# Redesigning a minibinder for a Tail E family protein

The target was a Tail E family protein from Zymomonas mobilis, and the sequence used may represent just one domain of it.

Target sequence: MENENTIAPDQSQNATVNAVTPAADVVASPVIDASANNTIKLGYALMRGEQEIKNIELRKPVTGDLRGLSVTQLLNTDVDQMCKFLPRITTPALMPSEIEKLPVGDFLSLAMKSLGFFTESQSQTA

The binding site lay mainly on helices in its C-terminal half and was approached by a 92-residue minibinder.

Starting design: SEEMIEELIESGVSPEDTMEFKLWANYFYYMARKKRSGELEELADELVEIMFKLMLEGSMKGFRDDKPEVADTEEGKEFMKVLEKFEKLVEQ

This is the structural model for those sequences.
Amino acid sequence: MENENTIAPDQSQNATVNAVTPAADVVASPVIDASANNTIKLGYALMRGEQEIKNIELRKPVTGDLRGLSVTQLLNTDVDQMCKFLPRITTPALMPSEIEKLPVGDFLSLAMKSLGFFTESQSQTA
Amino acid sequence: SEEMIEELIESGVSPEDTMEFKLWANYFYYMARKKRSGELEELADELVEIMFKLMLEGSMKGFRDDKPEVADTEEGKEFMKVLEKFEKLVEQ
């Protein structure tokens, strides 16, 4: 078995971080304008009818956000996986059709920010 | 390609920059396939090639800060020019 799936299927590595913060909703709720660290300002506003959406907040994912997805494929920058992942951790929650209409720069900003939650696992965003 | 990734690593490109390179490349080809556009595929090939050279030279940084900071070189300017063309075709 040696090193098979040491990274991907062991949700303890990621889930421990997520499980330790079951109050993520509480932190997000009382924080007024969370630091710009978790908010992406779109270069082009996303339109929902007459409503303009210029700011997208990303939150640290919990185990449920990864259901049906592969952390390994997300870390390998699989775009299809990313398009399924981003709707689950964005506020307002983006629709797949909206993600497909994003300018390249806006999509990449969102994707890179989301990947930061995985690459910072040791620092725990301290 | 995987050969490009190996060369970036051997040249000392950071894991974060290498991941960003992979994301950009995967995105370009994803959109080309989704749009079923051979022109986008050709532009993706161009972008990946230029981006690879810029990464090896240490001329692309700051992807984490909003947008790539492209070095003041002919290749950096060409990258931005081709990227604009790519983006316009994707919007169609």
């Amino acid at each position: 078995m040696e090193n098979e799936n040491t990274i991907a299927p062991d949700q303890s590595q990621n889930a421990t971080v997520n499980a330790v913060t079951p109050a993520a909703d509480v932190v997000a709720s009382p924080v007024i304008d969370a630091s710009a660290n978790n908010t992406i300002k779109l270069g082009y506003a996303l339109m929902r009818g007459e409503q303009e959406i210029k700011n997208i907040e990303l939150r640290k994912p919990v185990t449920g956000d990864l259901r049906g997805l592969s952390v390994t494929q997300l870390l390998n920058t699989d775009v299809d996986q990313m398009c399924k992942f981003l709707p689950r951790i964005t506020t307002p929650a983006l629709m797949p059709s909206e993600i497909e209409k994003l300018p390249v720069g806006d999509f990449l900003s969102l994707a890179m920010k989301s990947l930061g939650f995985f690459t910072e696992s040791q620092s725990q965003t301290a | 390609s995987e050969e490009m990734i190996e060369e970036l690593i051997e040249s000392g490109v950071s894991p974060e920059d290498t991941m960003e390179f992979k994301l950009w490349a995967n995105y370009f080809y994803y959109m080309a396939r989704k749009k079923r556009s051979g022109e986008l595929e050709e532009l993706a090939d161009e972008l990946v090639e230029i981006m690879f050279k810029l990464m090896l030279e240490g001329s692309m940084k700051g992807f984490r800060d909003d947008k790539p900071e492209v070095a003041d070189t002919e290749e950096g300017k060409e990258f931005m020019k081709v990227l604009e063309k790519f983006e316009k075709l994707v919007e169609q």

The site combined a hydrophobic patch (Val104, Phe107, Leu108, Ala111, Met112 and Leu115) with a more polar border that included Asn76, Thr77, Asp80 and Glu100. The starting design met it chiefly with its second helix. Every structure and binding outcome here came from computation, not from experiment.

A script chose the substitutions, all of them in the binder. Each mutant was built from, and compared with, the best design up to that point, called the working design.

## The face of the second helix

Changing tryptophan 24 to methionine gave a large predicted gain. The tryptophan had packed against the target's Val104 and Leu108, whereas the methionine touched only Leu108. Elsewhere, binder Phe63 reached target Gly105, while the binder's Met19, Lys22 and Glu87 each gave up an interaction. The contacts alone did not explain the gain, though a slimmer, flexible hydrophobic side chain may have let the helix settle more comfortably. This mutant became the working design.

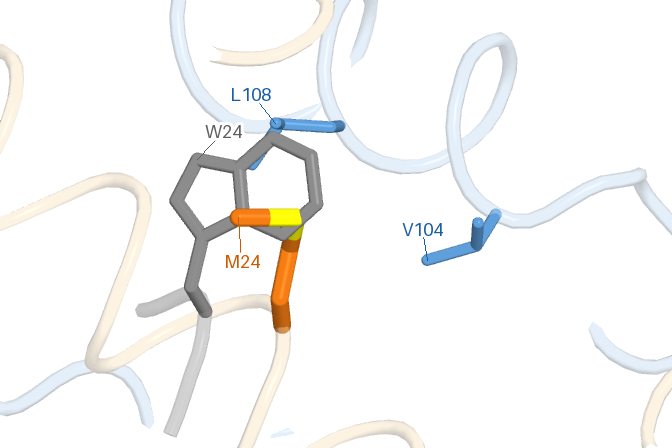
Tryptophan 24 to methionine beside Val104 and Leu108, with the old side chain in gray, the new one in orange and target residues in blue. The close-ups each come from a single predicted structure, whose polar contacts are dashed; some don't hold up in repeat predictions, and the text doesn't count them.

Tyrosine 30 to asparagine was computed to be strongly unfavorable. The tyrosine had lain against the target's Val79, Asp80, Cys83 and Glu100, also hydrogen bonding to Glu100. With asparagine, the binder could no longer be placed reliably on the target. The short amide probably could not replace a broad ring with a polar tip, and Tyr30 stayed.

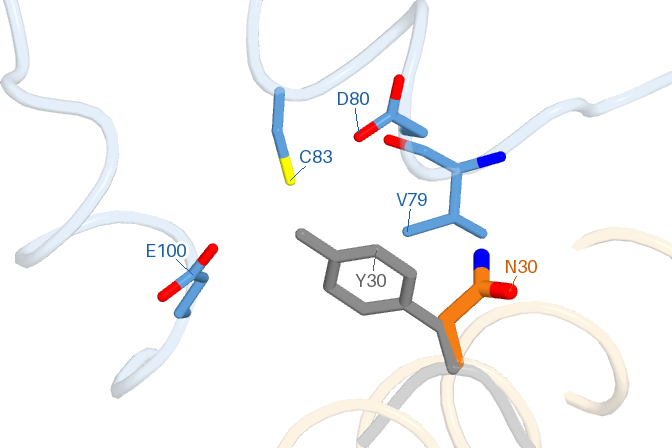
Tyrosine 30 to asparagine, overlaid on the earlier pose near target Val79, Asp80, Cys83 and Glu100.

The mutant combining methionine 19 to glutamine with asparagine 26 to aspartate was a much poorer predicted binder. Gln19 kept the methionine's contact with target Met112 and added Thr77 and Leu115. Asp26 still hydrogen bonded to Thr77 but lost the asparagine's bond to that residue's backbone, plausibly because a carboxylate cannot donate hydrogen as an amide does. Binder Phe63 also left target Gly105. Either substitution could have been responsible, and neither was kept.

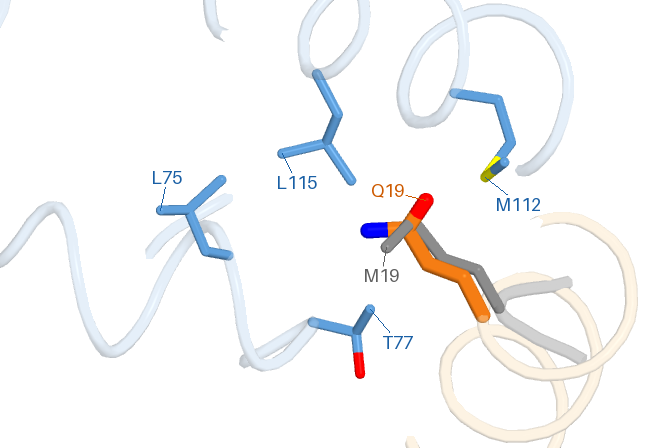
Methionine 19 to glutamine among target Leu75, Thr77, Met112 and Leu115.

Swapping lysine 22 for arginine left predicted binding about the same. Both long, positive side chains rested on target Thr77. A few contacts appeared elsewhere, including one between binder Glu16 and target Met112, but they brought no clear benefit, so the lysine remained.

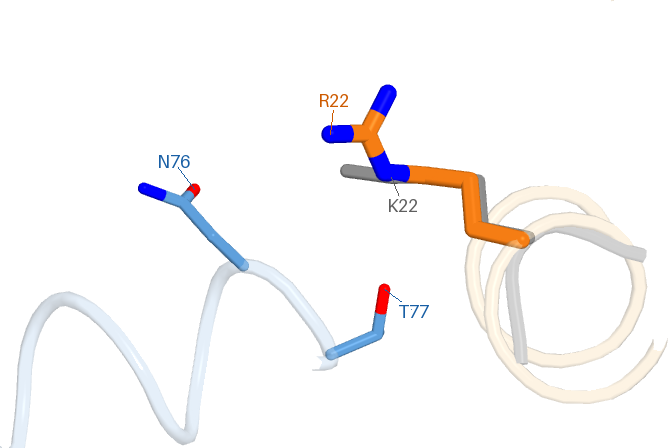
Lysine 22 to arginine next to target Asn76 and Thr77.

## The fourth helix and a neighboring loop

Methionine 80 to glutamate produced a predicted gain. Neither side chain at this position in the binder's fourth helix made steady contact with the target, so the contacts offered no explanation. An indirect effect on the binder's own fold or charge was possible. Glu80 joined the working design.

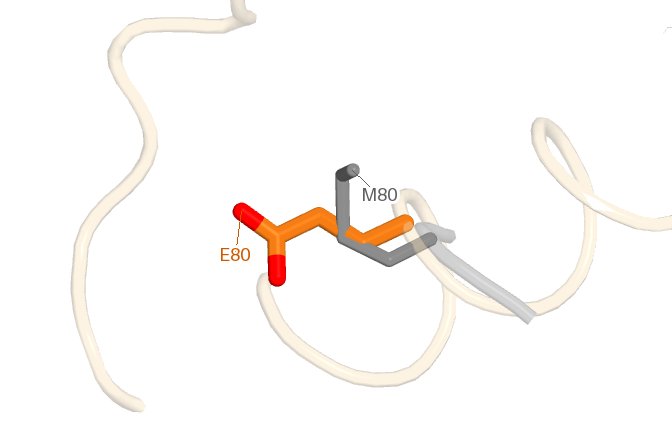
Methionine 80 to glutamate, with no target residue close enough to be drawn.

Aspartate 66 to glycine was computed to be roughly neutral. The aspartate, in a binder loop, had packed on the target's Gly43 and Gly105 while sitting near the like charge of Asp106. Glycine only grazed that area. Relief from repulsion may have been offset by lost packing, and the working design was unchanged.

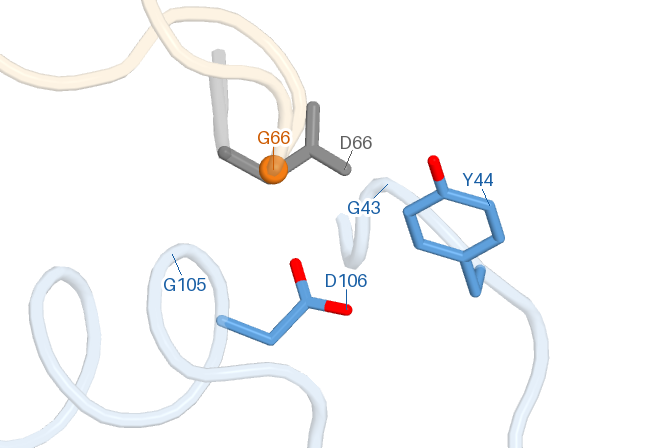
Aspartate 66 to glycine near target Gly43, Tyr44, Gly105 and Asp106.

## The hydrophobic patch and the Thr77 edge

Together, methionine 24 to aspartate, tyrosine 27 to arginine and valine 90 to alanine caused a large predicted loss. Met24 had been packing on the target's Val104 and Leu108, which Asp24 hardly reached. Arg27 kept the tyrosine's contacts with target Phe107 and the Leu102 backbone and added backbone hydrogen bonds at Ile99 and Glu100, but it lost Val79 and Val104. Ala90 gave up only a faint touch on target Glu100. Putting charges against hydrophobic surface was the likeliest cost, although no substitution was tested alone. All were dropped.

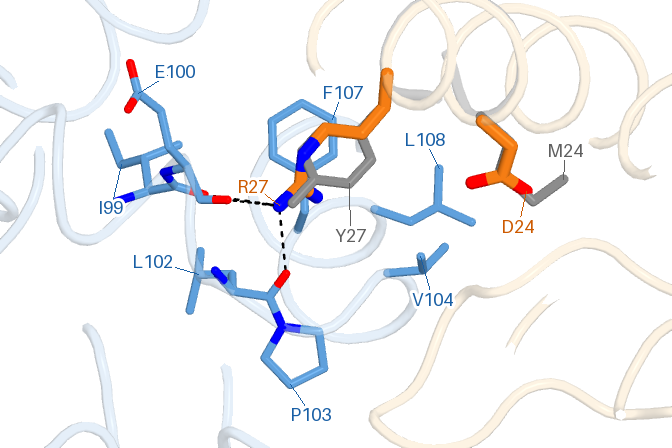
Tyrosine 27 to arginine and methionine 24 to aspartate, with target Ile99, Glu100, Leu102, Val104, Phe107 and Leu108.

Glutamate 16 to aspartate, glutamate 20 to leucine and phenylalanine 28 to tyrosine were, as a set, computed to be very unfavorable. Position 16 only brushed target Met112 before and after. Leu20 held on to target Leu108 but lost Met112, and Tyr28 largely withdrew from Val104, where the phenylalanine had packed. A new salt bridge between binder Arg33 and target Asp80 did not rescue the mutant. The thinner packing may have contributed, but these modest shifts did not clearly account for so large a drop, and the set was discarded.

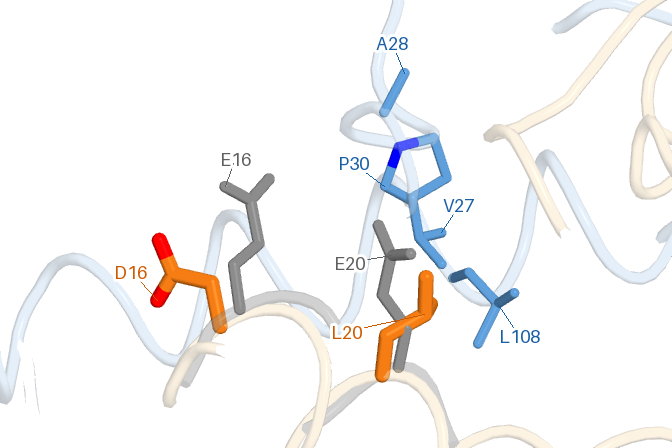
Glutamate 20 to leucine and glutamate 16 to aspartate, with the old binder overlaid on the new pose and the target's Val27, Ala28, Pro30 and Leu108 drawn.

Combining lysine 22 to serine, leucine 23 to methionine and phenylalanine 28 to leucine made a better predicted binder. Ser22 traded the lysine's hydrogen bond to target Asn76 for one to Thr77. Met23 kept the leucine's contacts with the target's Thr77, Leu108 and Ala111, and exchanged Met112 for Phe107. Leu28 only skimmed target Val104, suggesting that close packing there was not essential. A small hydroxyl beside Thr77 and a flexible chain in the patch both made chemical sense, but the credit could not be divided. All three entered the working design.

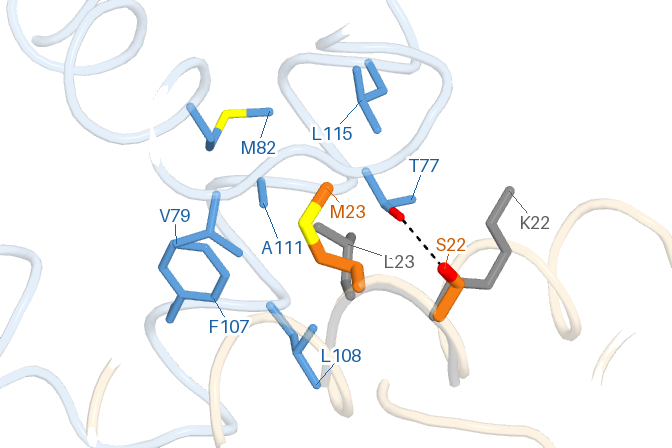
Leucine 23 to methionine and lysine 22 to serine, with target Thr77, Phe107, Leu108 and Ala111 among the residues drawn.

A mutant with serine 22 to asparagine, methionine 23 to asparagine and glutamate 87 to leucine was a far poorer predicted binder. It had no dependable binding pose. The substitutions removed the hydroxyl bonded to target Thr77, the methionine lodged in the hydrophobic patch, and a glutamate that had packed on target Pro103 and hydrogen bonded to the Val104 backbone. Any of these could have mattered, and the earlier residues were retained.

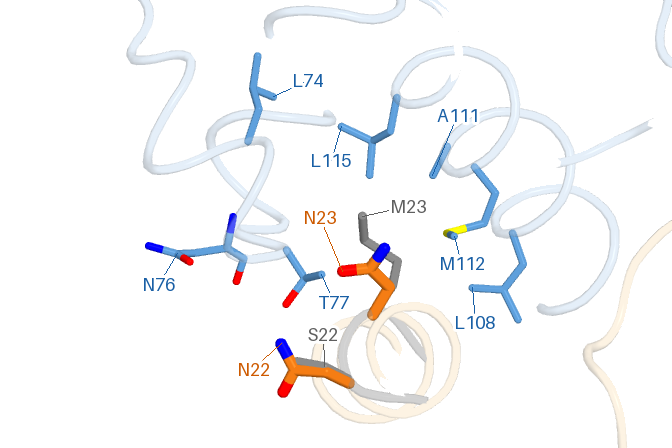
Methionine 23 to asparagine and serine 22 to asparagine, overlaid on the earlier pose near target Asn76, Thr77, Leu108 and Ala111.

A steep predicted loss followed glutamate 20 to threonine, asparagine 26 to arginine and aspartate 65 to arginine. The modelled complex was again too uncertain to assign contacts. Beforehand, Glu20 had packed on target Met112, Asn26 had hydrogen bonded to Thr77 and its backbone, and Asp65 had only grazed Ser109. Arginine may have been too long for the close fit at position 26, though its effect was not isolated. Nothing was carried forward.

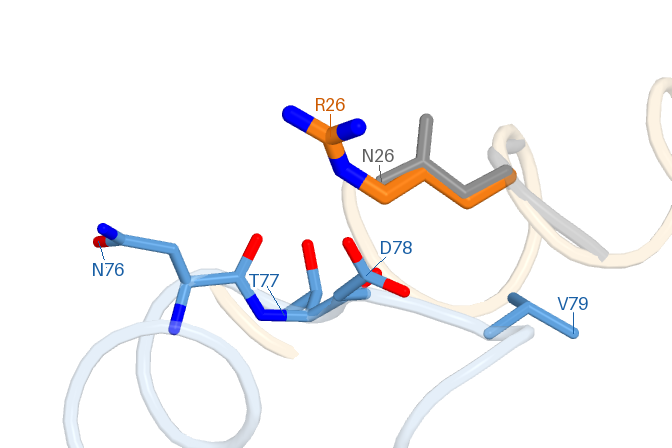
Asparagine 26 to arginine, overlaid on the earlier pose beside target Asn76, Thr77, Asp78 and Val79.

Methionine 19 to alanine, glutamate 20 to leucine and methionine 23 to glutamate were jointly computed to be highly unfavorable. No trustworthy pose emerged. Met19 and Glu20 had both rested on target Met112, while Met23 had reached Phe107, Leu108 and Ala111. Trimming one hydrophobic side chain and giving another a charge probably undermined the fit to this patch, and the mutant was set aside.

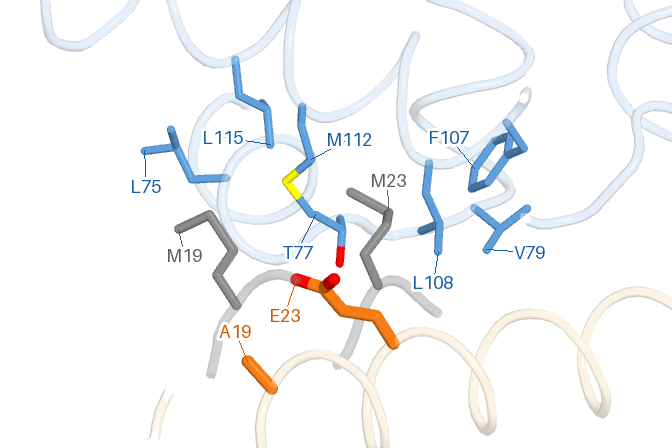
Methionine 23 to glutamate and methionine 19 to alanine, with target Thr77, Phe107, Leu108, Met112 and Leu115.

## The rim from Glu100 to Met112

Glutamate 20 to glutamine, paired with aspartate 66 to glycine, was computed to be favorable. Gln20 packed on target Leu108 as well as Met112, and Gly66 gave up the aspartate's packing on Gly105 and Asp106 along with the nearby like charge. Since the glycine alone had been neutral, a neutral amide beside the hydrophobic patch was a plausible source of the gain, but that earlier test had used a different background. The pair was carried into the working design.

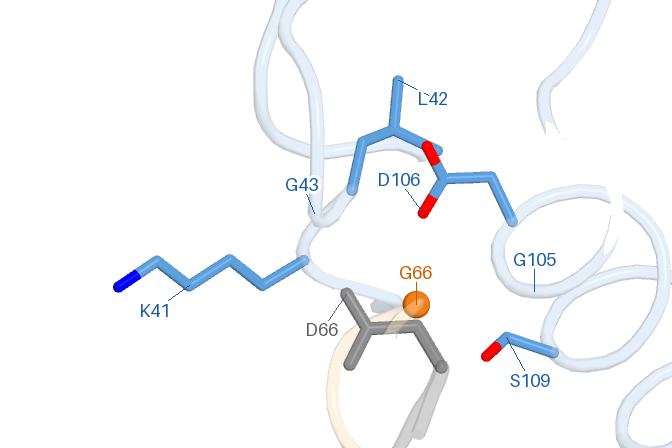
Aspartate 66 to glycine near target Lys41, Gly43, Gly105, Asp106 and Ser109.

Methionine 31 to arginine yielded a better predicted binder. The methionine had simply packed on target Glu100, whereas the arginine hydrogen bonded to the backbone at Glu100 and Leu102 and packed on Lys101. Its long side chain, tipped with hydrogen bond donors, appeared well suited to the exposed carbonyls at this helix end. Binder Tyr27 also bonded to the Glu100 backbone and binder Phe86 reached target Val104, although Tyr30 slipped off the target's Asp80 and Cys83. Arg31 was adopted.

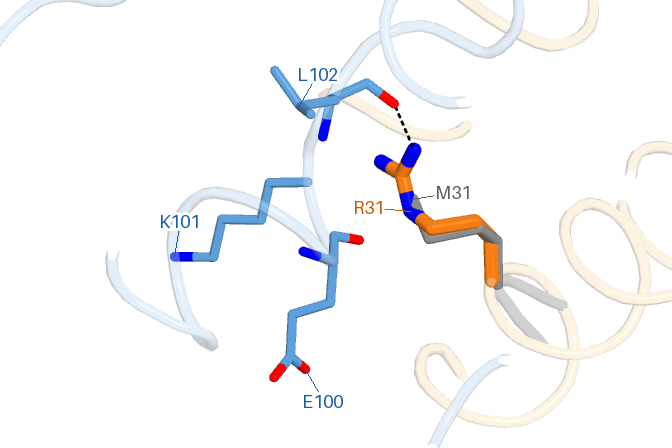
Methionine 31 to arginine beside target Glu100, Lys101 and Leu102, with the old binder overlaid on the new pose.

Taking arginine 31 to histidine resulted in a predicted loss. Histidine kept the bond to the target's Glu100 backbone but missed Leu102 and Lys101, and binder Phe86 lost Val104. The shorter ring probably lacked the reach to span this stretch, so arginine stayed.

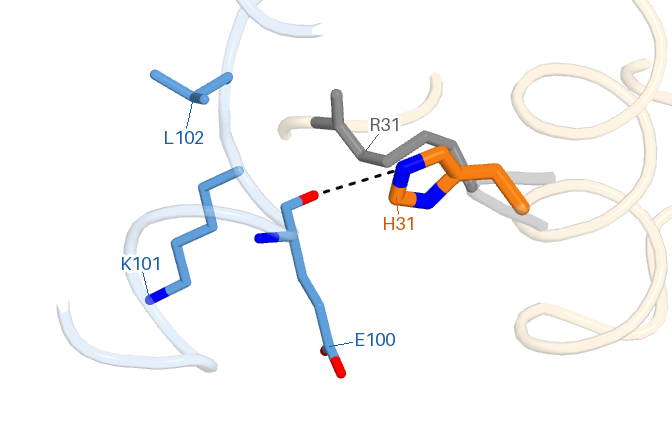
Arginine 31 to histidine beside target Glu100, Lys101 and Leu102.

Serine 22 to threonine with glutamate 87 to phenylalanine made a poorer predicted binder. Thr22 still packed on target Thr77 and Phe87 on Pro103, but the hydrogen bonds to Thr77 and the Val104 backbone were gone. Binder Phe63 gained target Val104 as Phe86 lost it, and binder Met19 left Leu115. The missing hydrogen bonds were a reasonable explanation, though their roles could not be separated. Neither substitution was kept.

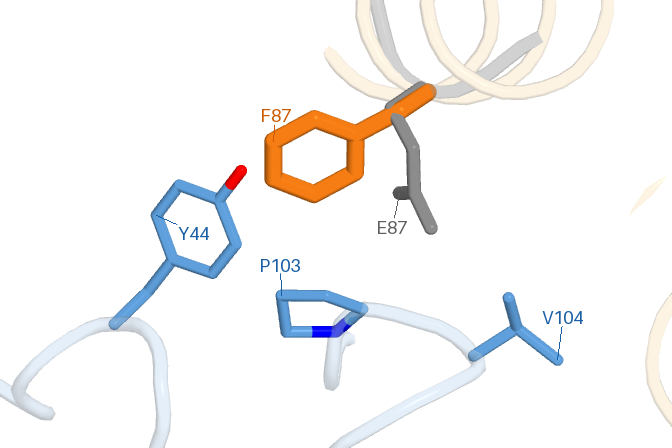
Glutamate 87 to phenylalanine near target Tyr44, Pro103 and Val104.

## The assembled interface

The best design overall carried Gln20, Ser22, Met23, Met24, Leu28, Arg31, Gly66 and Glu80. It was a far better predicted binder than the starting design, with a confidently modelled interface.

Final design: SEEMIEELIESGVSPEDTMQFSMMANYLYYRARKKRSGELEELADELVEIMFKLMLEGSMKGFRDGKPEVADTEEGKEFEKVLEKFEKLVEQ

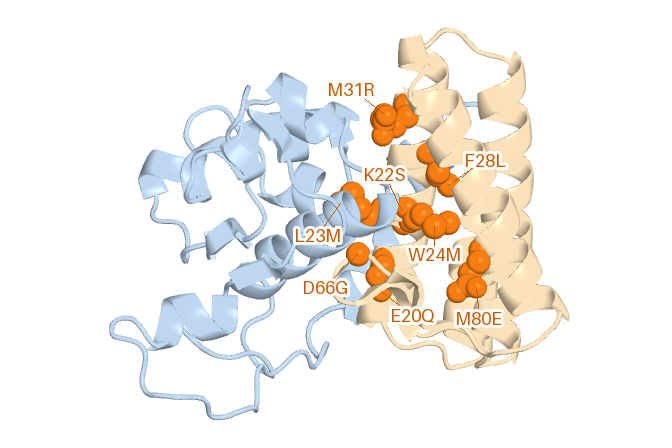
The final complex, with the target in pale blue, the binder in pale orange and side chains that differ from the start as orange spheres.

## What this target asked of a binder

The predictions favored flexible hydrophobic side chains over the target's patch from Val104 to Leu115, with methionines at binder positions 19, 23 and 24 and a neutral Gln20 alongside. Binder Tyr27 and Tyr30 covered the target's Val79 and Glu100, while binder Phe63, Leu83 and Phe86 added packing around target Val104 to Leu108.

At the edges, the models favored well-placed polar groups: compact Ser22 and Asn26 for target Thr77, a long Arg31 for the Glu100 and Leu102 backbone, Lys34 for a salt bridge to Glu100, and Glu87 for the Val104 backbone.

The single substitutions argued against bulky tryptophan at binder position 24, small asparagine at 30 and histidine in place of arginine at 31. More tentatively, because the evidence came from combined mutants, the predictions disfavored polar or charged replacements at 23, 24 and 27, a charge at 26, leucine at 20 and hydrophobic residues at 87.